# Substitutions in an antibody Fv against a bacteriophage protein

The target is a bacteriophage protein, or possibly one domain of it. The site combines a helical stretch, neighboring strands and an acidic C-terminal tail.

Target sequence: MNVVPITGRRPEEHPKATHLPLCTVLTPELARCLEAVNSATRALRQARIPIEQTSVLDRRLFIREEDSLRLHRHFRKAIRGIRQTTYGMVTVHVVSLLDVDVAWTTPVKEQDQ

Starting Fv: VH: EVKLVESGGGLVKPGGSLKLSCAASGFTFSKYAMSWVRQTPEKRLEWVVSINKKGGKYYLDSVKGRFTVSRDNARNILYLQMTSLRSEDTAMYFCARARSTRYLLSGGMGVWGAGTSVTVSS VL: DVLMTQTPLSLPVSLGDQASISCRSSQTDPFDLLFATFDWFLQKPGQSPKLLIYKTSNRFSGVPDRFSGSGSGTDFTLKISRVEAEDLGVYYCFQGGIDTSTFGGGTKLEIK

Predicted complex (target, then binder):
Amino acid sequence: MNVVPITGRRPEEHPKATHLPLCTVLTPELARCLEAVNSATRALRQARIPIEQTSVLDRRLFIREEDSLRLHRHFRKAIRGIRQTTYGMVTVHVVSLLDVDVAWTTPVKEQDQ
Amino acid sequence: EVKLVESGGGLVKPGGSLKLSCAASGFTFSKYAMSWVRQTPEKRLEWVVSINKKGGKYYLDSVKGRFTVSRDNARNILYLQMTSLRSEDTAMYFCARARSTRYLLSGGMGVWGAGTSVTVSS
Amino acid sequence: DVLMTQTPLSLPVSLGDQASISCRSSQTDPFDLLFATFDWFLQKPGQSPKLLIYKTSNRFSGVPDRFSGSGSGTDFTLKISRVEAEDLGVYYCFQGGIDTSTFGGGTKLEIK
Repeated sequence: MNVVPITGRRPEEHPKATHLPLCTVLTPELARCLEAVNSATRALRQARIPIEQTSVLDRRLFIREEDSLRLHRHFRKAIRGIRQTTYGMVTVHVVSLLDVDVAWTTPVKEQDQ
Repeated sequence: EVKLVESGGGLVKPGGSLKLSCAASGFTFSKYAMSWVRQTPEKRLEWVVSINKKGGKYYLDSVKGRFTVSRDNARNILYLQMTSLRSEDTAMYFCARARSTRYLLSGGMGVWGAGTSVTVSS
Repeated sequence: DVLMTQTPLSLPVSLGDQASISCRSSQTDPFDLLFATFDWFLQKPGQSPKLLIYKTSNRFSGVPDRFSGSGSGTDFTLKISRVEAEDLGVYYCFQGGIDTSTFGGGTKLEIK
């Protein structure tokens, strides 16, 4: 008589190489990304720059447009690169600092008076 | 009608103080960056100070520590407190508003008052 | 300290002529330039300055299309395609920036 297990089946771990669960492995590369992002996050928060969104794997922190002035004031000498890319109706500004990218957006066309 | 009216200018001795006012009407004052610009007797324009809608303040280097900008959003008044006045501060002082609500800095000064005269002379 | 060098200082013209005014910014820091804006103003005799061009090339409301602005980086030009009597006065360039904002020295547009 055969007893059938009744459960949400987790696939058997395939110990021979390629089937490790991703959530249990912290690669050295991911650890470095987390360290850089966490360090930059603390620095931005000390400068009273709120972070709207974080992309850890891209090492990118998004801030509000208005907070970019505080970024300039507190991190002017730490800037290592600047680039801008326009996607339709917005331009994305990216500055490299503290081993991360910090980004914000502006509209391509402003409403006037 | 969008309008800016400066007042508080006058004759003062070196080392003296004045407080300039700019009364604003016809727009939502709290949403706009505001600036003070002066014109010397030689007709040179000099930006003096800006204050943005977030309260950020930016000063010409030669007036830092002597001039203080402030804004009263409830009464729609921009102020310039001037102290330790020097002869080189003699100018017509203009109040200016940014052309749109998107400015956090001094650019795009689209609305100007008629100015108030400040003379610093012994 | 950012310097705005404006040329010429005086520009005599006949009505209907084309006029061209140049301005150069001494600002070289790319991060400062990211926030910089460049504007043109006209001050007619006895009046306050009036905005003509904002952000290099945009005409302000009510400014005739004979006015055009152009430039990039640190070099900027205002052109008037056909000068009219109402265009006479002193033109100022202006760089708005984070810590420093600066007017040019002015160009007087006047009849020959």

Residues are numbered sequentially along each chain. Binder residues are labeled HC (heavy chain) or LC (light chain), and unlabeled residues belong to the target. All structures and binding outcomes here are computed, not measured. Each step modifies the template, meaning the best design so far.

## 1. HC Arg99Ala

HC Arg99, in CDR-H3, forms salt bridges with Glu110 and Asp112 in the target's tail. In simulations of the complex, the alanine variant binds far less favorably than the template.

No reliable pose emerges. The starting design probably depends on this positive charge to hold the tail.

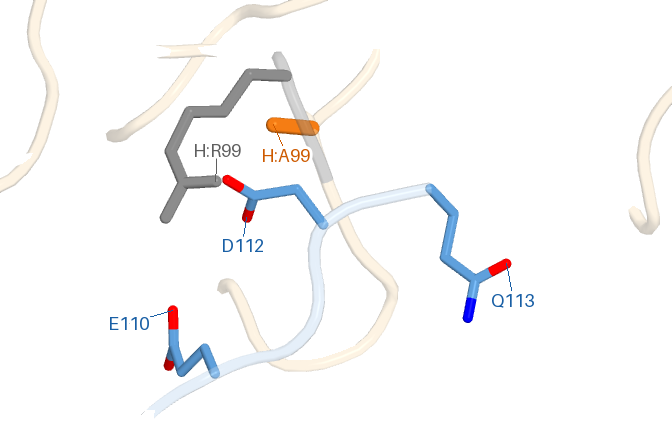
HC Arg99Ala near Glu110, Asp112 and Gln113, with the old side chain gray, the new one orange and target residues blue. Dashes in these pictures mark polar contacts in a single prediction; a bond that most other predictions lack is treated as absent in the text.

## 2. HC Leu104Tyr

HC Leu104, also in CDR-H3, rests against Glu66 and Leu69 on the helix. The tyrosine variant is predicted to underperform the template by a wide margin.

Its placement is uncertain, but the larger, stiffer ring may not fit where leucine does.

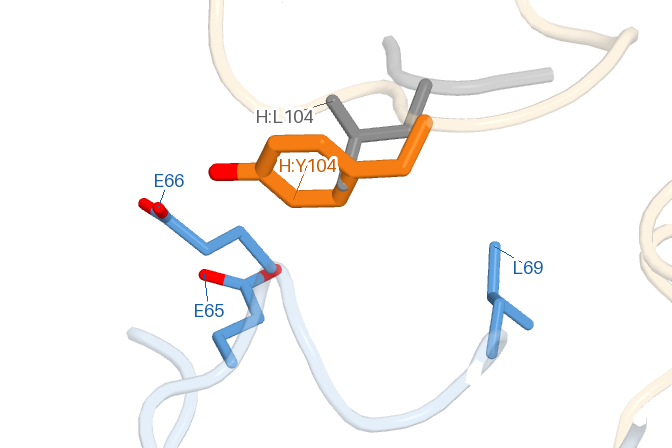
HC Leu104Tyr with target Glu65, Glu66 and Leu69.

## 3. LC Phe60Lys

LC Phe60, in CDR-L2, makes no lasting contact with the target. By the calculations, lysine here appears to boost binding.

The lysine has no steady partner either, although HC Ser100 gains a hydrogen bond to Glu110. The contacts offer no direct explanation, but extra positive charge may suit the acidic tail. This variant becomes the template.

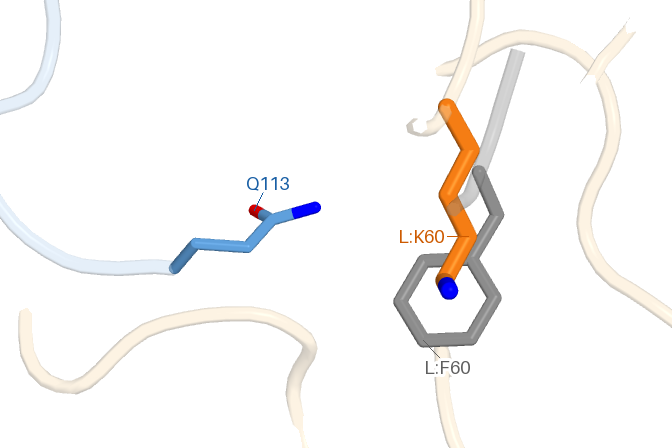
LC Phe60Lys with target Gln113.

## 4. HC Ser100Asn/LC Lys55His

HC Ser100 hydrogen-bonds to Glu110 and lies against Asp112, while LC Lys55 in CDR-L2 forms a salt bridge with Glu110. Predicted affinity after these substitutions turns out much lower.

The complex cannot be modelled with confidence. Histidine, shorter and mostly neutral, is probably a poor stand-in for lysine, though the asparagine could also be responsible.

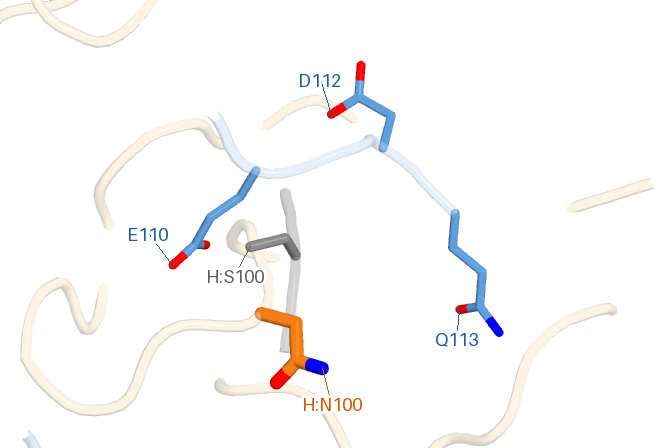
HC Ser100Asn with target Glu110, Asp112 and Gln113.

## 5. LC Phe35Leu

LC Phe35, in CDR-L1, nestles among Ser68, Leu69, His72 and Trp104. In this binder, leucine is predicted to leave binding about the same.

It keeps these neighbors except Leu69, and LC Asp99 loses its salt bridge with Arg76. A smaller hydrophobic side chain seems sufficient here. The template stays as it is.

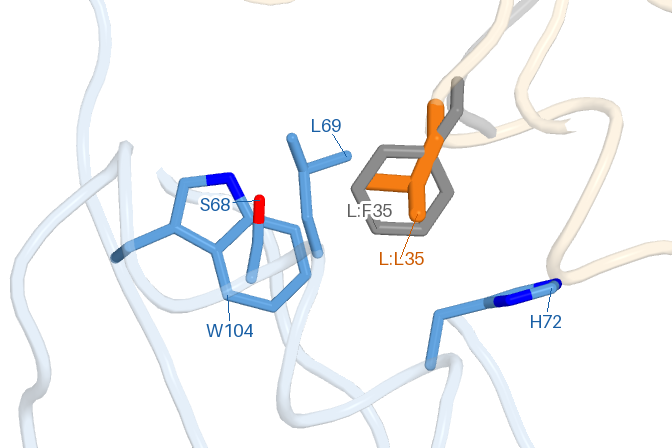
LC Phe35Leu with target Ser68, Leu69, His72 and Trp104.

## 6. HC Tyr58Gln/HC Tyr103Pro/LC Phe31Leu

HC Tyr58 only grazes Leu69, as HC Tyr103 does Glu110. LC Phe31, in CDR-L1, sits among His72, Arg76, Ile79, Ile82 and Val95. When simulated, the triple variant binds far less favorably than the template.

No dependable pose results. Leucine may underfill the broad hydrophobic patch, or proline may distort CDR-H3, but none of the substitutions is tested alone.

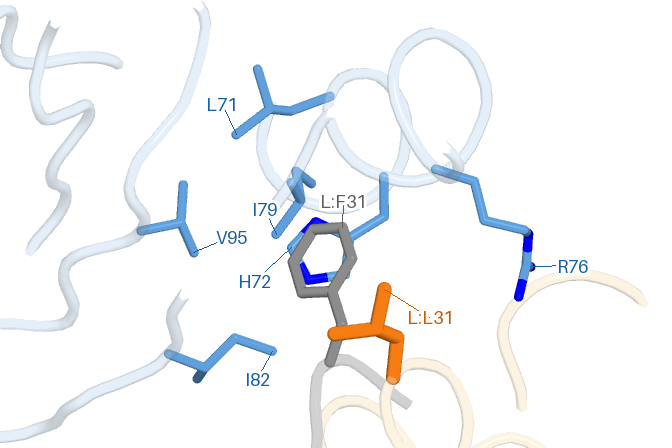
LC Phe31Leu with target Leu71, His72, Arg76, Ile79, Ile82 and Val95.

## 7. HC Tyr103Gln/LC Ile98Phe

HC Tyr103 brushes Glu110, and LC Ile98 in CDR-L3 leans on Leu69 and His72. This pair is predicted to fall far short of the template.

The model finds no convincing arrangement. Phenylalanine may crowd the helix, or the tyrosine may support its own loop more than its faint contact suggests.

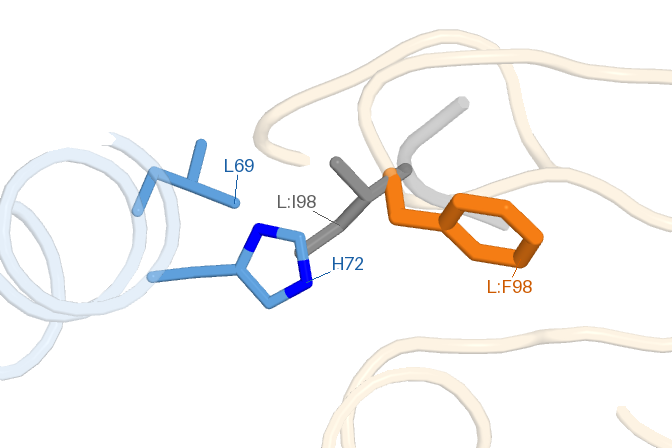
LC Ile98Phe with target Leu69 and His72.

## 8. HC Tyr103Arg/LC Asp32Arg/LC Leu34Phe

HC Tyr103 lies at the edge of Glu110. In CDR-L1, LC Asp32 hydrogen-bonds to His72 and pairs with Arg76, while LC Leu34 contacts Ile82, Gln84, His93 and Trp104. Together, the substitutions appear to compromise modelled binding.

The Fv adopts a different pose. HC Arg103 forms a salt bridge with Glu65 and a hydrogen bond to the Thr105 backbone. LC Arg32 meets Tyr87, and LC Phe34 meets Ser55, Arg60 and Phe62. Repulsion between LC Arg32 and Arg76 could disfavor the original pose, though the other changes may contribute.

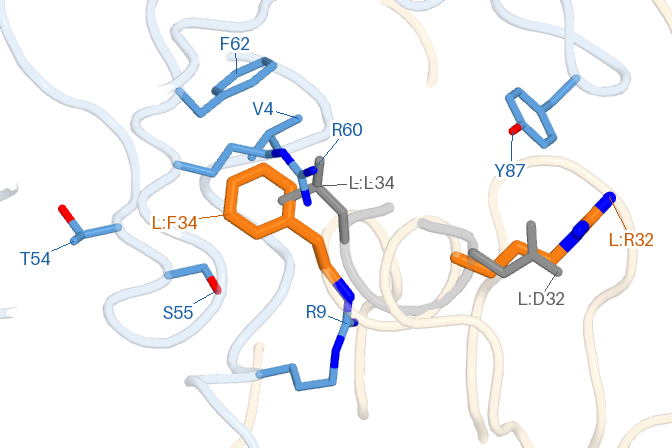
LC Leu34Phe/LC Asp32Arg near target Ser55, Arg60, Phe62 and Tyr87, with the template laid onto the variant's pose.

## 9. HC Arg99Ala/LC Phe35Leu

In the current template, HC Arg99 forms a salt bridge with Glu110 alone, and LC Phe35 contacts Ser68, Leu69, His72 and Trp104. Computed affinity following both substitutions turns out higher.

HC Ala99 makes a backbone-to-backbone hydrogen bond with Gln113, and LC Leu35 again gives up only Leu69. LC Tyr54 gains packing against Glu110 and a hydrogen bond to the Asp112 backbone, while HC Leu104 reaches Glu65. HC Ser100 loses its bond to Glu110, HC Arg102 its packing there, and LC Ile98 its contact with Leu69.

The contrast with step 1 shows that context matters. With LC Lys60 now present, the tail may be able to settle differently without the arginine. Alanine is not tested alone on this template, so credit goes to the pair, and both are carried forward.

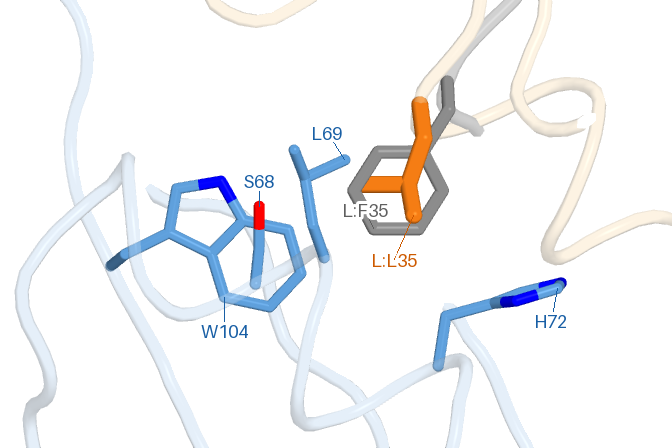
LC Phe35Leu with target Ser68, Leu69, His72 and Trp104.

## 10. HC Arg102Leu

HC Arg102, in CDR-H3, forms salt bridges with Glu65 and Glu110 and lies against Pro107. In this binder, leucine is predicted to reduce binding sharply.

No trustworthy pose remains. Leucine cannot pair with either glutamate, so it probably removes a link between the target's helix and tail.

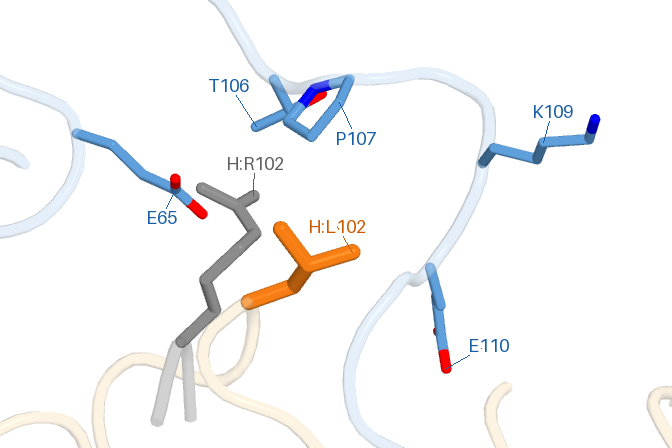
HC Arg102Leu with target Glu65, Pro107 and Glu110.

## 11. HC Arg102Ser/LC Asn58Tyr

HC Arg102 spans Glu65 and Glu110, while LC Asn58 in CDR-L2 touches Glu110 and hydrogen-bonds to its backbone. In simulations, the double variant binds much less favorably than the template.

The pose is unresolved. Losing the arginine's charge could suffice, as step 10 suggests, so the tyrosine's effect is unknown.

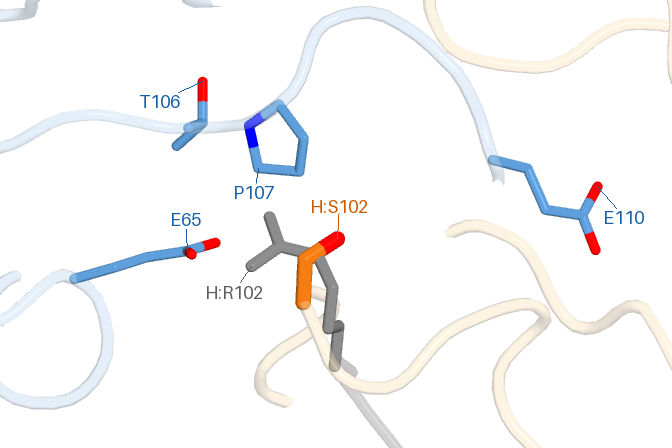
HC Arg102Ser with target Glu65, Pro107 and Glu110.

## 12. HC Thr101Glu/HC Ser106Gly/LC Ile98Val

In CDR-H3, HC Thr101 skims Gln113 and HC Ser106 has no steady partner. LC Ile98 rests on His72. This set is predicted to outperform the template.

HC Glu101 packs against Gln113 and hydrogen-bonds to it through its own backbone, and HC Ser100 now touches Gln113 too. HC Gly106 stays out of contact, while LC Val98 retains His72. A closer fit around the target's last residue may explain the gain, although no substitution is isolated. All three enter the template.

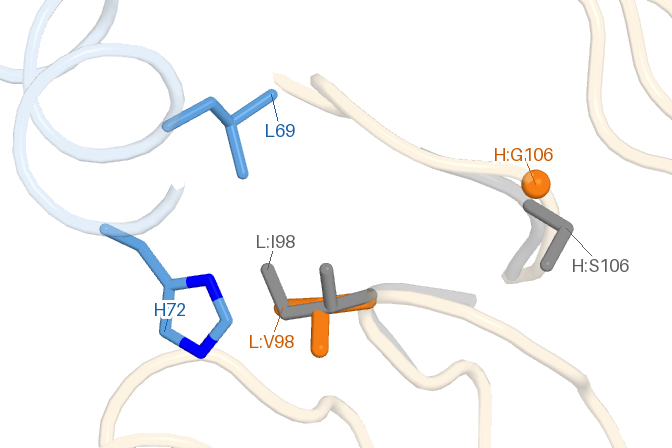
LC Ile98Val/HC Ser106Gly with target Leu69 and His72.

## 13. HC Met109Leu

HC Met109, near the end of CDR-H3, has no persistent target contact. According to the model, leucine appears to weaken binding.

It makes no steady contact either, and LC Val98 gains Leu69. These contacts do not explain the loss, which may reflect altered packing within the Fv.

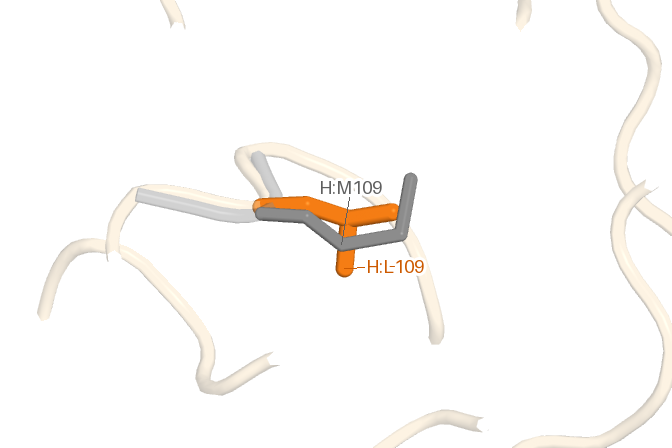
HC Met109Leu, with no target residue close enough to draw.

## 14. HC Leu104Lys/LC Asp32Ala/LC Val98Leu

HC Leu104 covers Glu65, Glu66 and Leu69. LC Asp32 engages His72 and Arg76, and LC Val98 touches His72. Predicted affinity after these substitutions turns out far lower.

HC Lys104 retains only Glu66, without a salt bridge. LC Ala32 merely grazes His72, and LC Leu98 just reaches Leu69. LC Asp29 gains a hydrogen bond to His72, and LC Phe31 trades Ile82 for Trp104. Along the tail, HC Glu101 loses its packing against Gln113, and LC Tyr54 its bond to the Gln111 backbone. Poorer helix packing and the lost Arg76 pairing may both contribute.

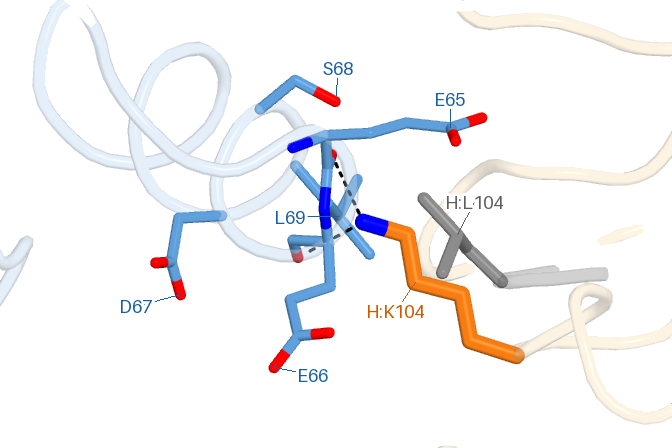
HC Leu104Lys with target Glu65, Glu66 and Leu69.

## What the target wants from a binder

The best design comes from step 12 and carries HC Arg99Ala/Thr101Glu/Ser106Gly and LC Phe35Leu/Phe60Lys/Ile98Val. It is predicted to bind far better than the starting Fv, with a confidently modelled interface.

Final Fv: VH: EVKLVESGGGLVKPGGSLKLSCAASGFTFSKYAMSWVRQTPEKRLEWVVSINKKGGKYYLDSVKGRFTVSRDNARNILYLQMTSLRSEDTAMYFCARAASERYLLGGGMGVWGAGTSVTVSS VL: DVLMTQTPLSLPVSLGDQASISCRSSQTDPFDLLLATFDWFLQKPGQSPKLLIYKTSNRKSGVPDRFSGSGSGTDFTLKISRVEAEDLGVYYCFQGGVDTSTFGGGTKLEIK

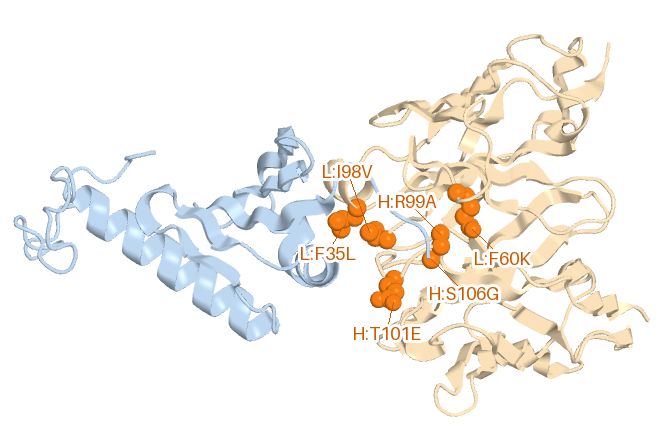
The final complex, with the target pale blue, the binder pale orange and side chains that differ from the start as orange spheres.

Along the helix and strands, the predictions favor well-fitted hydrophobic side chains: HC Leu104 and HC Leu105 at Leu69, LC Phe31 near Ile79 and Ile82, and LC Leu34 near Trp104. Beside His72, the smaller LC Leu35 and LC Val98 suffice, while LC Asp29 and LC Asp32 complement Arg76.

Toward the acidic residues, they favor positive charge in particular places. HC Arg102 links Glu65 with Glu110, LC Lys55 pairs with Glu110, and LC Lys60 reaches Asp112 in the final model. Backbone hydrogen bonds from the tail to HC Ala99, HC Glu101, LC Tyr54 and LC Asn58 complete the fit.

The predictions argue against replacing HC Arg102 with an uncharged residue, putting tyrosine at HC 104 or putting leucine at HC 109. Less directly, since these changes come only in combinations, they discourage removing the acid at LC 32 or the base at LC 55, shrinking LC Phe31 or placing a bulky ring at LC 98.